# Editing a minibinder against a bacterial MoaD/ThiS family protein

The target is a bacterial MoaD/ThiS family protein: MPEPQAAPTIAVRLTLFADLRRFESKGSNGPRTFAMSPGATVADLVAEAGVSPTEDVTVGLNGERATLDTALSEGDDVVLFSQMEGG

The starting binder is: MSPAERRELRRKGERLFAEIRRELERRIPKFPGVTFQVELMFDGDLAIILLQAEKDGRVRAADRNLRSAELTDKVMREMIRRFIEKVKELQ

All structures and binding effects described here are computed predictions rather than measurements.

## Around the target's Phe81 and Arg65

Does the D63Q variant gain or lose affinity compared with the starting design? It gains predicted affinity. Asp63, on the binder's third strand, has no steady contact with the target, whereas glutamine rests against the target's Phe81. A longer, uncharged side chain probably suits this aromatic surface better than a carboxylate, which is costly to take out of water. The variant becomes the incumbent, the design on which the next edit is made.

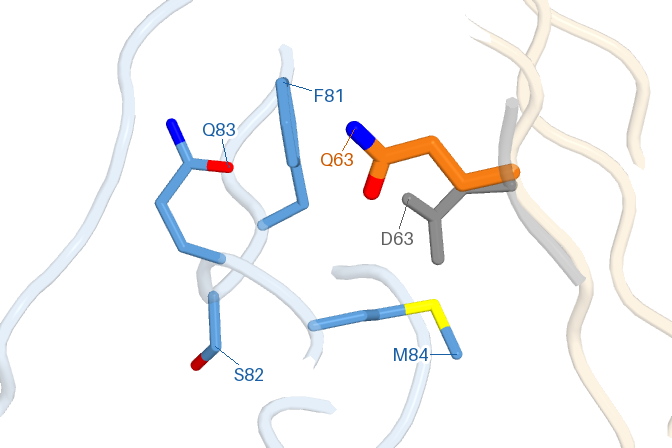
D63Q, with the old side chain in gray, the new one in orange, and the target's Phe81, Ser82, Gln83 and Met84 in blue. These views use one predicted model apiece and draw its polar contacts as dashes; the description keeps to bonds found in a majority of the models.

Does D43A compromise binding? Yes, predicted binding is severely compromised. Asp43, on the binder's first strand, lies against the target's Arg65 and forms a salt bridge with it. Alanine still touches the arginine but cannot pair with its charge, which suggests that the salt bridge is what counts. Asp43 stays.

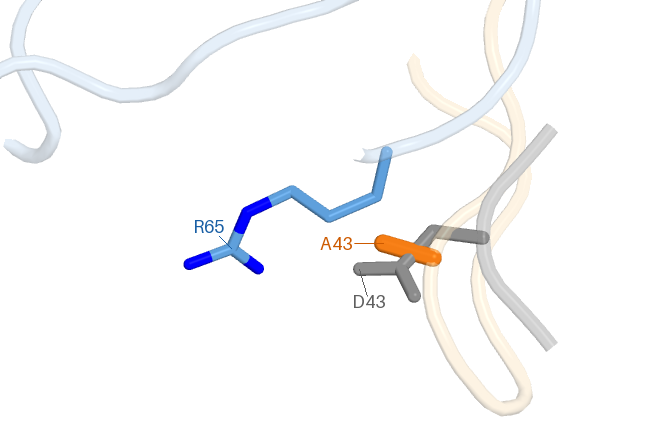
D43A beside the target's Arg65.

## The sheet facing the target's Phe17

Does E39M improve, impair or maintain binding? It likely improves it, according to the prediction. Glu39, on the binder's first strand, touches the target's Phe17 and Val79 while sitting near another negative charge, the target's Asp77. Methionine keeps that packing and adds the target's Thr15, and the binder's Ala61 and Gln63 now meet Phe17 as well. Relief of repulsion and a better nonpolar match may both contribute. E39M is carried forward.

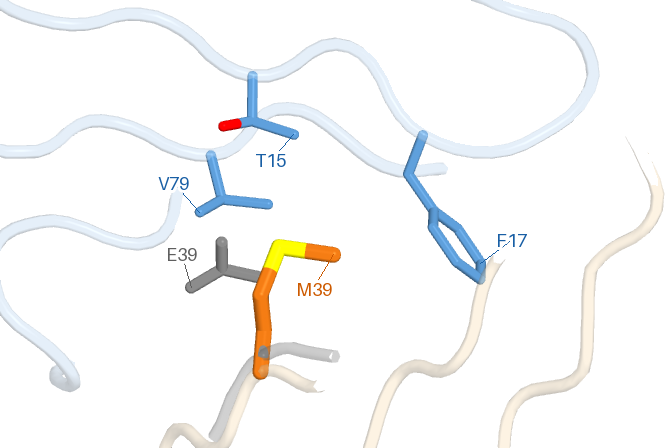
E39M with the target's Thr15, Phe17 and Val79.

Is L51Q expected to enhance or reduce affinity? It is expected to reduce it greatly. Leu51, on the binder's second strand, only grazes the target's Phe17, and the variant cannot be placed reliably on the target, so its contacts are unknown. Because side chains alternate sides along a strand, Leu51 may face the binder's own core, where a polar amide could unsettle the fold. The edit is dropped.

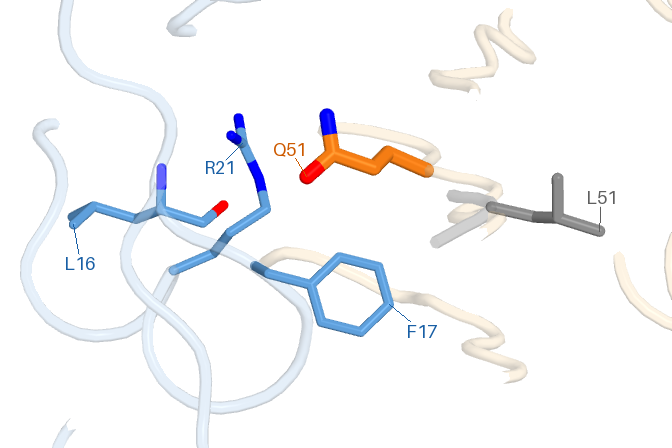
L51Q, with the variant laid onto the earlier design's pose, near the target's Leu16, Phe17 and Arg21.

Is binding up, down or flat after L50V? Predicted binding is sharply down. Leu50, on the binder's second strand, spans the target's Phe17 and Phe81, but the shorter valine reaches only Phe17. The binder's Met39 trades the target's Thr15 for Phe81, its Ala61 leaves Phe17, and its Gln52 loses a hydrogen bond to the target's Leu16 backbone. Leucine's reach seems to keep the surrounding contacts seated, and Leu50 is retained.

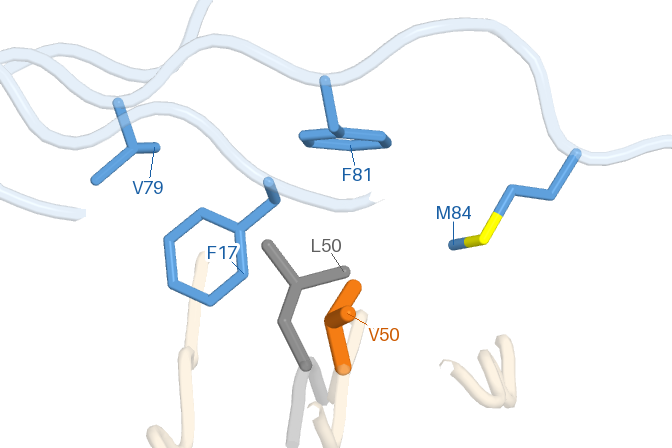
L50V with the target's Phe17, Val79, Phe81 and Met84.

## The first helix and the surroundings of the target's Phe81

Would I20L count as an affinity-maturing edit? No, modelled affinity stays flat. This position lies in the binder's first helix, and neither isoleucine nor its isomer leucine makes lasting contact with the target. The binder's Ile48 loses touch with the target's Phe81 at no evident cost. The incumbent stands.

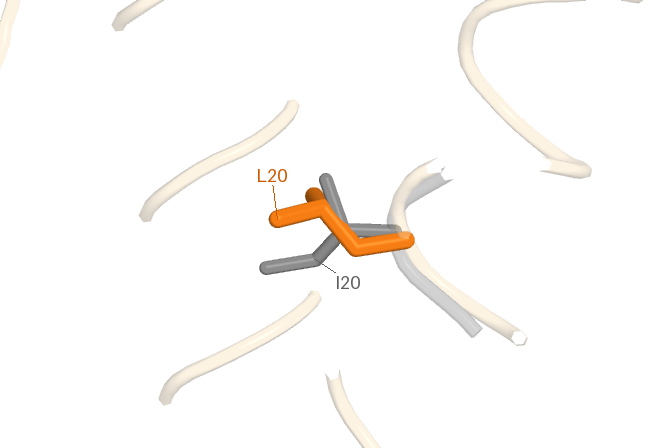
I20L, with no target residue close enough to be drawn.

Does the Q63M variant gain or lose affinity against the incumbent? Neither; predicted affinity is conserved. On the binder's third strand, methionine lies against the target's Phe17 and Phe81 as glutamine does, and also reaches Gln83. The position appears to accept a long, neutral side chain, polar or not. Gln63 stays.

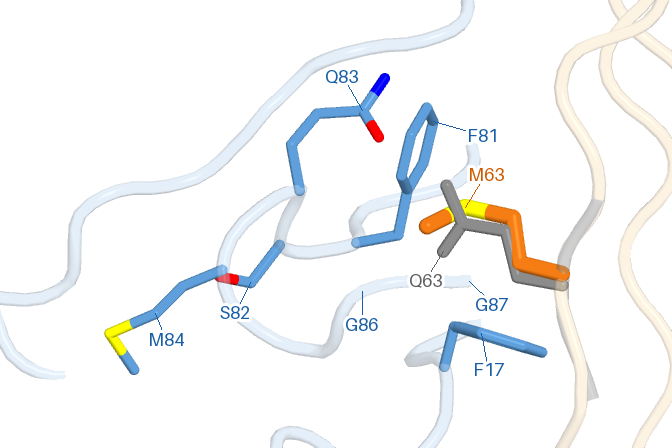
Q63M among target residues including Phe17, Phe81 and Gln83.

Does D43Y compromise binding? Yes, computed binding is weaker. Tyrosine at this first-strand position touches the target's Thr58, Arg65 and Phe81 and hydrogen-bonds to its Val59 backbone, but gives up the salt bridge. The binder's Met41 also exchanges the target's Arg65 for Val79, and the binder's Gln63 leaves Phe81. The new contacts may explain why tyrosine costs less than alanine, yet they apparently cannot replace the charge pair. Asp43 is kept.

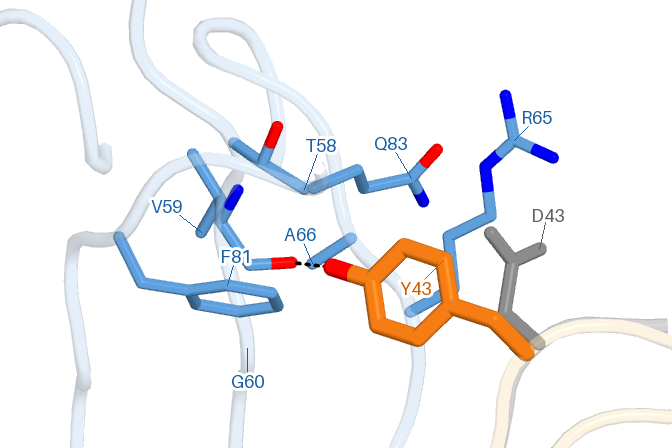
D43Y among target residues including Thr58, Val59, Arg65 and Phe81.

Is I48V likely to improve, impair or maintain binding? It is predicted to maintain it. Isoleucine and valine both reach the target's Phe81 from the binder's second strand, so the extra carbon of isoleucine seems dispensable. The incumbent keeps Ile48.

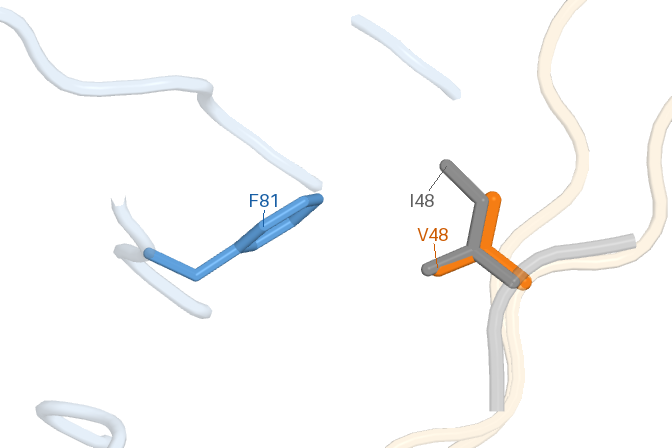
I48V beside the target's Phe81.

## Beside the target's Ala18

Should A61T enhance or reduce affinity? It is expected to reduce it substantially. Ala61, on the binder's third strand, nestles against the target's Phe17 and Ala18, while threonine touches only Ala18. The binder's Gln63 comes away from the target's Phe17 and Phe81, its Met39 moves from Thr15 to Phe81, and its Gln37 picks up Phe17. A branched, polar side chain probably fits poorly in this tight spot. Ala61 stays.

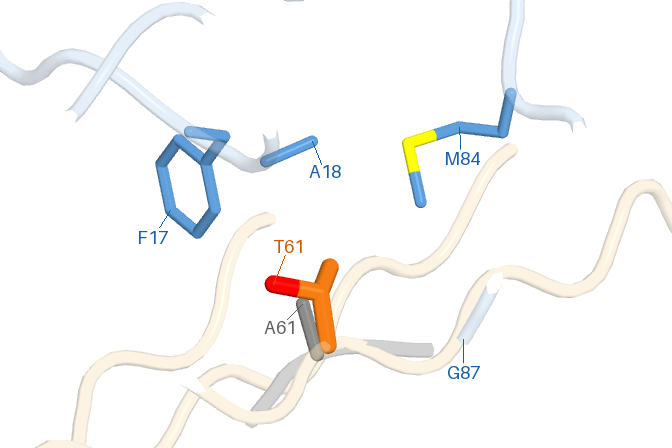
A61T with the target's Phe17, Ala18, Met84 and Gly87.

Up, down or flat: where does binding go after Q52V? Far down, in the prediction. Gln52, on the binder's second strand, hydrogen-bonds to the target's backbone at Leu16 and Ala18 and leans on Phe17 and Arg21. Valine's side chain cannot form such bonds and touches only Ala18. The binder shifts on the target, and among other rearrangements its Ile48 and Val59 lose the target's Phe81 and Arg21, respectively. Glutamine's amide likely fixes the alignment of the proteins, and it is retained.

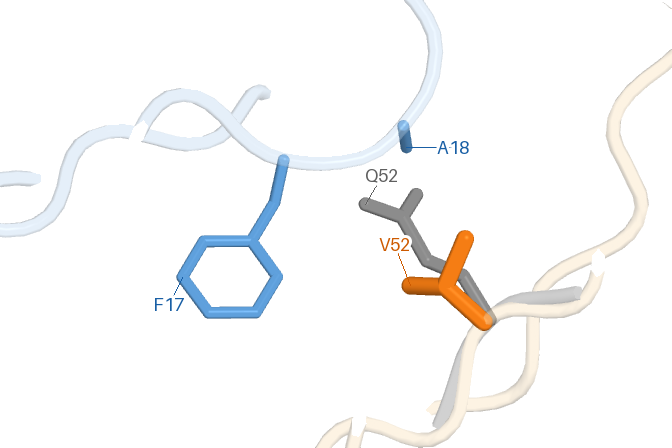
Q52V, with the old binder laid onto the new pose, beside the target's Phe17 and Ala18.

## The target's tail and its Gly63 loop

Would N65Y mature affinity? No, predicted affinity holds level. Asn65, on the binder's third strand, just brushes the target's Gln83, and tyrosine does little more than skim Phe81 and Gln83. Nearby, the binder's Gln63 swaps contact with Phe81 for a hydrogen bond to the target's Ser82 backbone. The ring seems to find nothing to fill, and the edit is not kept.

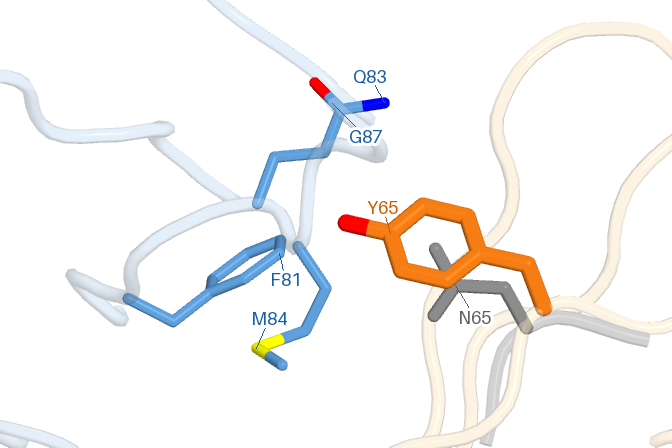
N65Y with the target's Phe81, Gln83, Met84 and Gly87.

Does the M41V variant gain or lose affinity relative to the incumbent? It is predicted to gain. Met41, on the binder's first strand, contacts the target's Gly60, Gly63, Arg65 and Phe81; valine covers the same patch with Glu64 in place of Arg65. The binder's Leu50 now reaches the target's Val79, its Ala62 meets Gly87, and its Gln63 trades Phe81 for the Ser82 backbone. Glycines leave a shallow surface, so a compact, strand-favoring valine may let the sheet settle closer. M41V joins the incumbent.

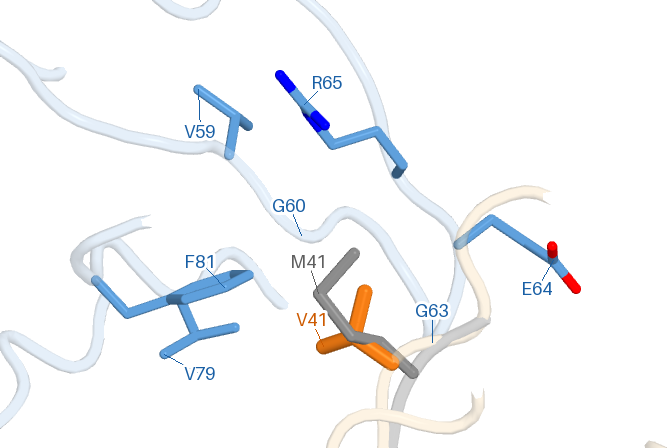
M41V among target residues including Gly60, Gly63, Glu64, Arg65 and Phe81.

## The margins of the interface

Does E54L compromise binding? No, modelled binding is intact. Glu54, on the binder's second strand, forms a salt bridge with the target's Arg21, whereas leucine lies against Arg21 and Asn29. The new packing may offset the lost charge pair, or this bridge may contribute little. Glu54 stays.

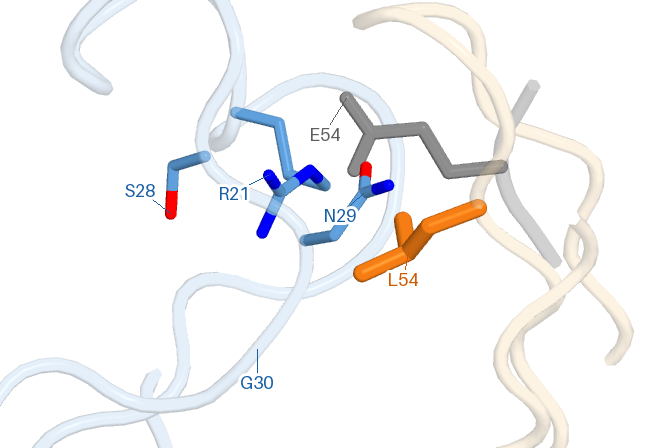
E54L with the target's Arg21, Ser28, Asn29 and Gly30.

Will L51V improve, impair or maintain binding? It is expected to maintain it. Like leucine, valine at this second-strand position makes only glancing contact with the target's Phe17. Set beside L51Q, this suggests that being nonpolar matters more here than size, perhaps for the binder's own fold. The incumbent is unchanged.

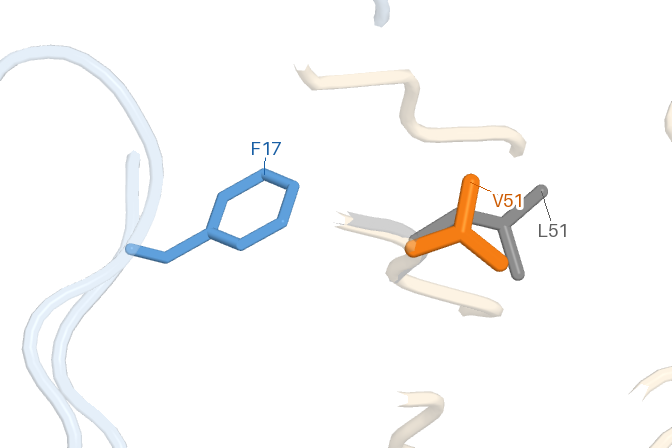
L51V near the target's Phe17.

Is L40M expected to be affinity-enhancing or affinity-reducing? It is expected to be neither. On the binder's first strand, leucine and methionine alike scarcely reach the target's Gly63, which may explain the tolerance. The binder's Val41 gains contact with the target's Arg65 without evident benefit. Leu40 remains.

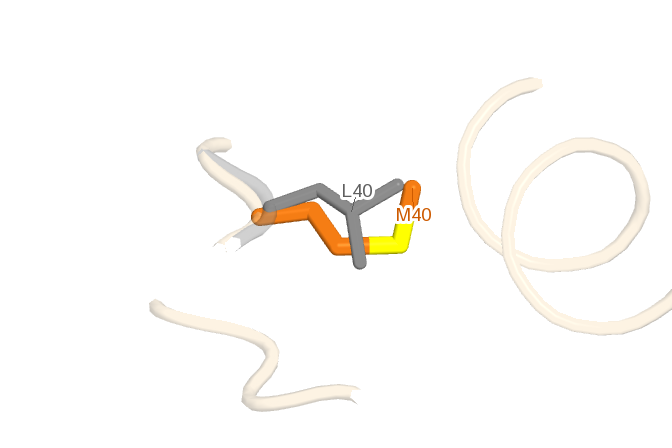
L40M, with no target residue near enough to be shown.

Is binding up, down or flat with Q37L? Predicted binding is flat. Gln37, on the binder's first strand, hydrogen-bonds to the target's Thr15, which leucine hardly touches. The binder's Met39 loses the target's Phe17, and its Gln52 gains Arg21 but loses the bond to Leu16. The contacts do not explain why these losses cost so little. Gln37 stays.

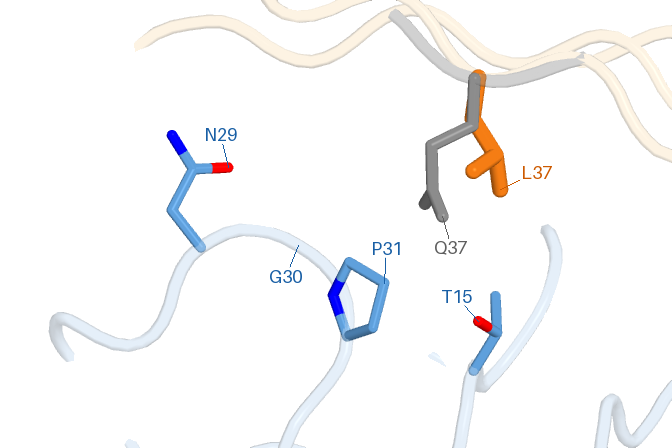
Q37L with the target's Thr15, Asn29, Gly30 and Pro31.

## The whole interface

The best design overall carries D63Q+E39M+M41V and is predicted to bind far better than the start: MSPAERRELRRKGERLFAEIRRELERRIPKFPGVTFQVMLVFDGDLAIILLQAEKDGRVRAAQRNLRSAELTDKVMREMIRRFIEKVKELQ

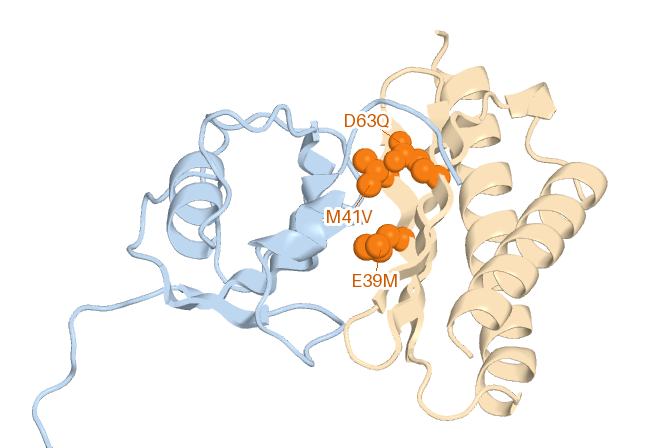
The final complex, with the target in pale blue, the binder in pale orange, and side chains that differ from the start as orange spheres.

The predictions favor a binder sheet that covers the target's Phe17, Val79 and Phe81 with uncharged side chains of well-matched size. On the binder, that means methionine at 39, compact valine at 41, leucine's reach at 50, small alanine at 61, and a long neutral residue such as glutamine or methionine at 63.

Around that patch, they favor specific polar anchors: the binder's Asp43 pairs with the target's Arg65, and its Gln52 bonds to the target's backbone at Leu16 and Ala18. In the final model, the binder's Phe42 also pairs backbone to backbone with the target's Gly63 and Arg65, and the binder's Arg10 forms a salt bridge with the target's Glu64, though no trial tests either. The binder's Gln63 and Asn65 hydrogen-bond to the target's tail.

Binder positions 20, 37, 40, 48, 54 and 65 tolerate the edits tried, without gain. The predictions argue against acidic residues at 39 or 63, removing the charge at 43, shortening 50, making 51 polar, losing the amide at 52, and enlarging 61.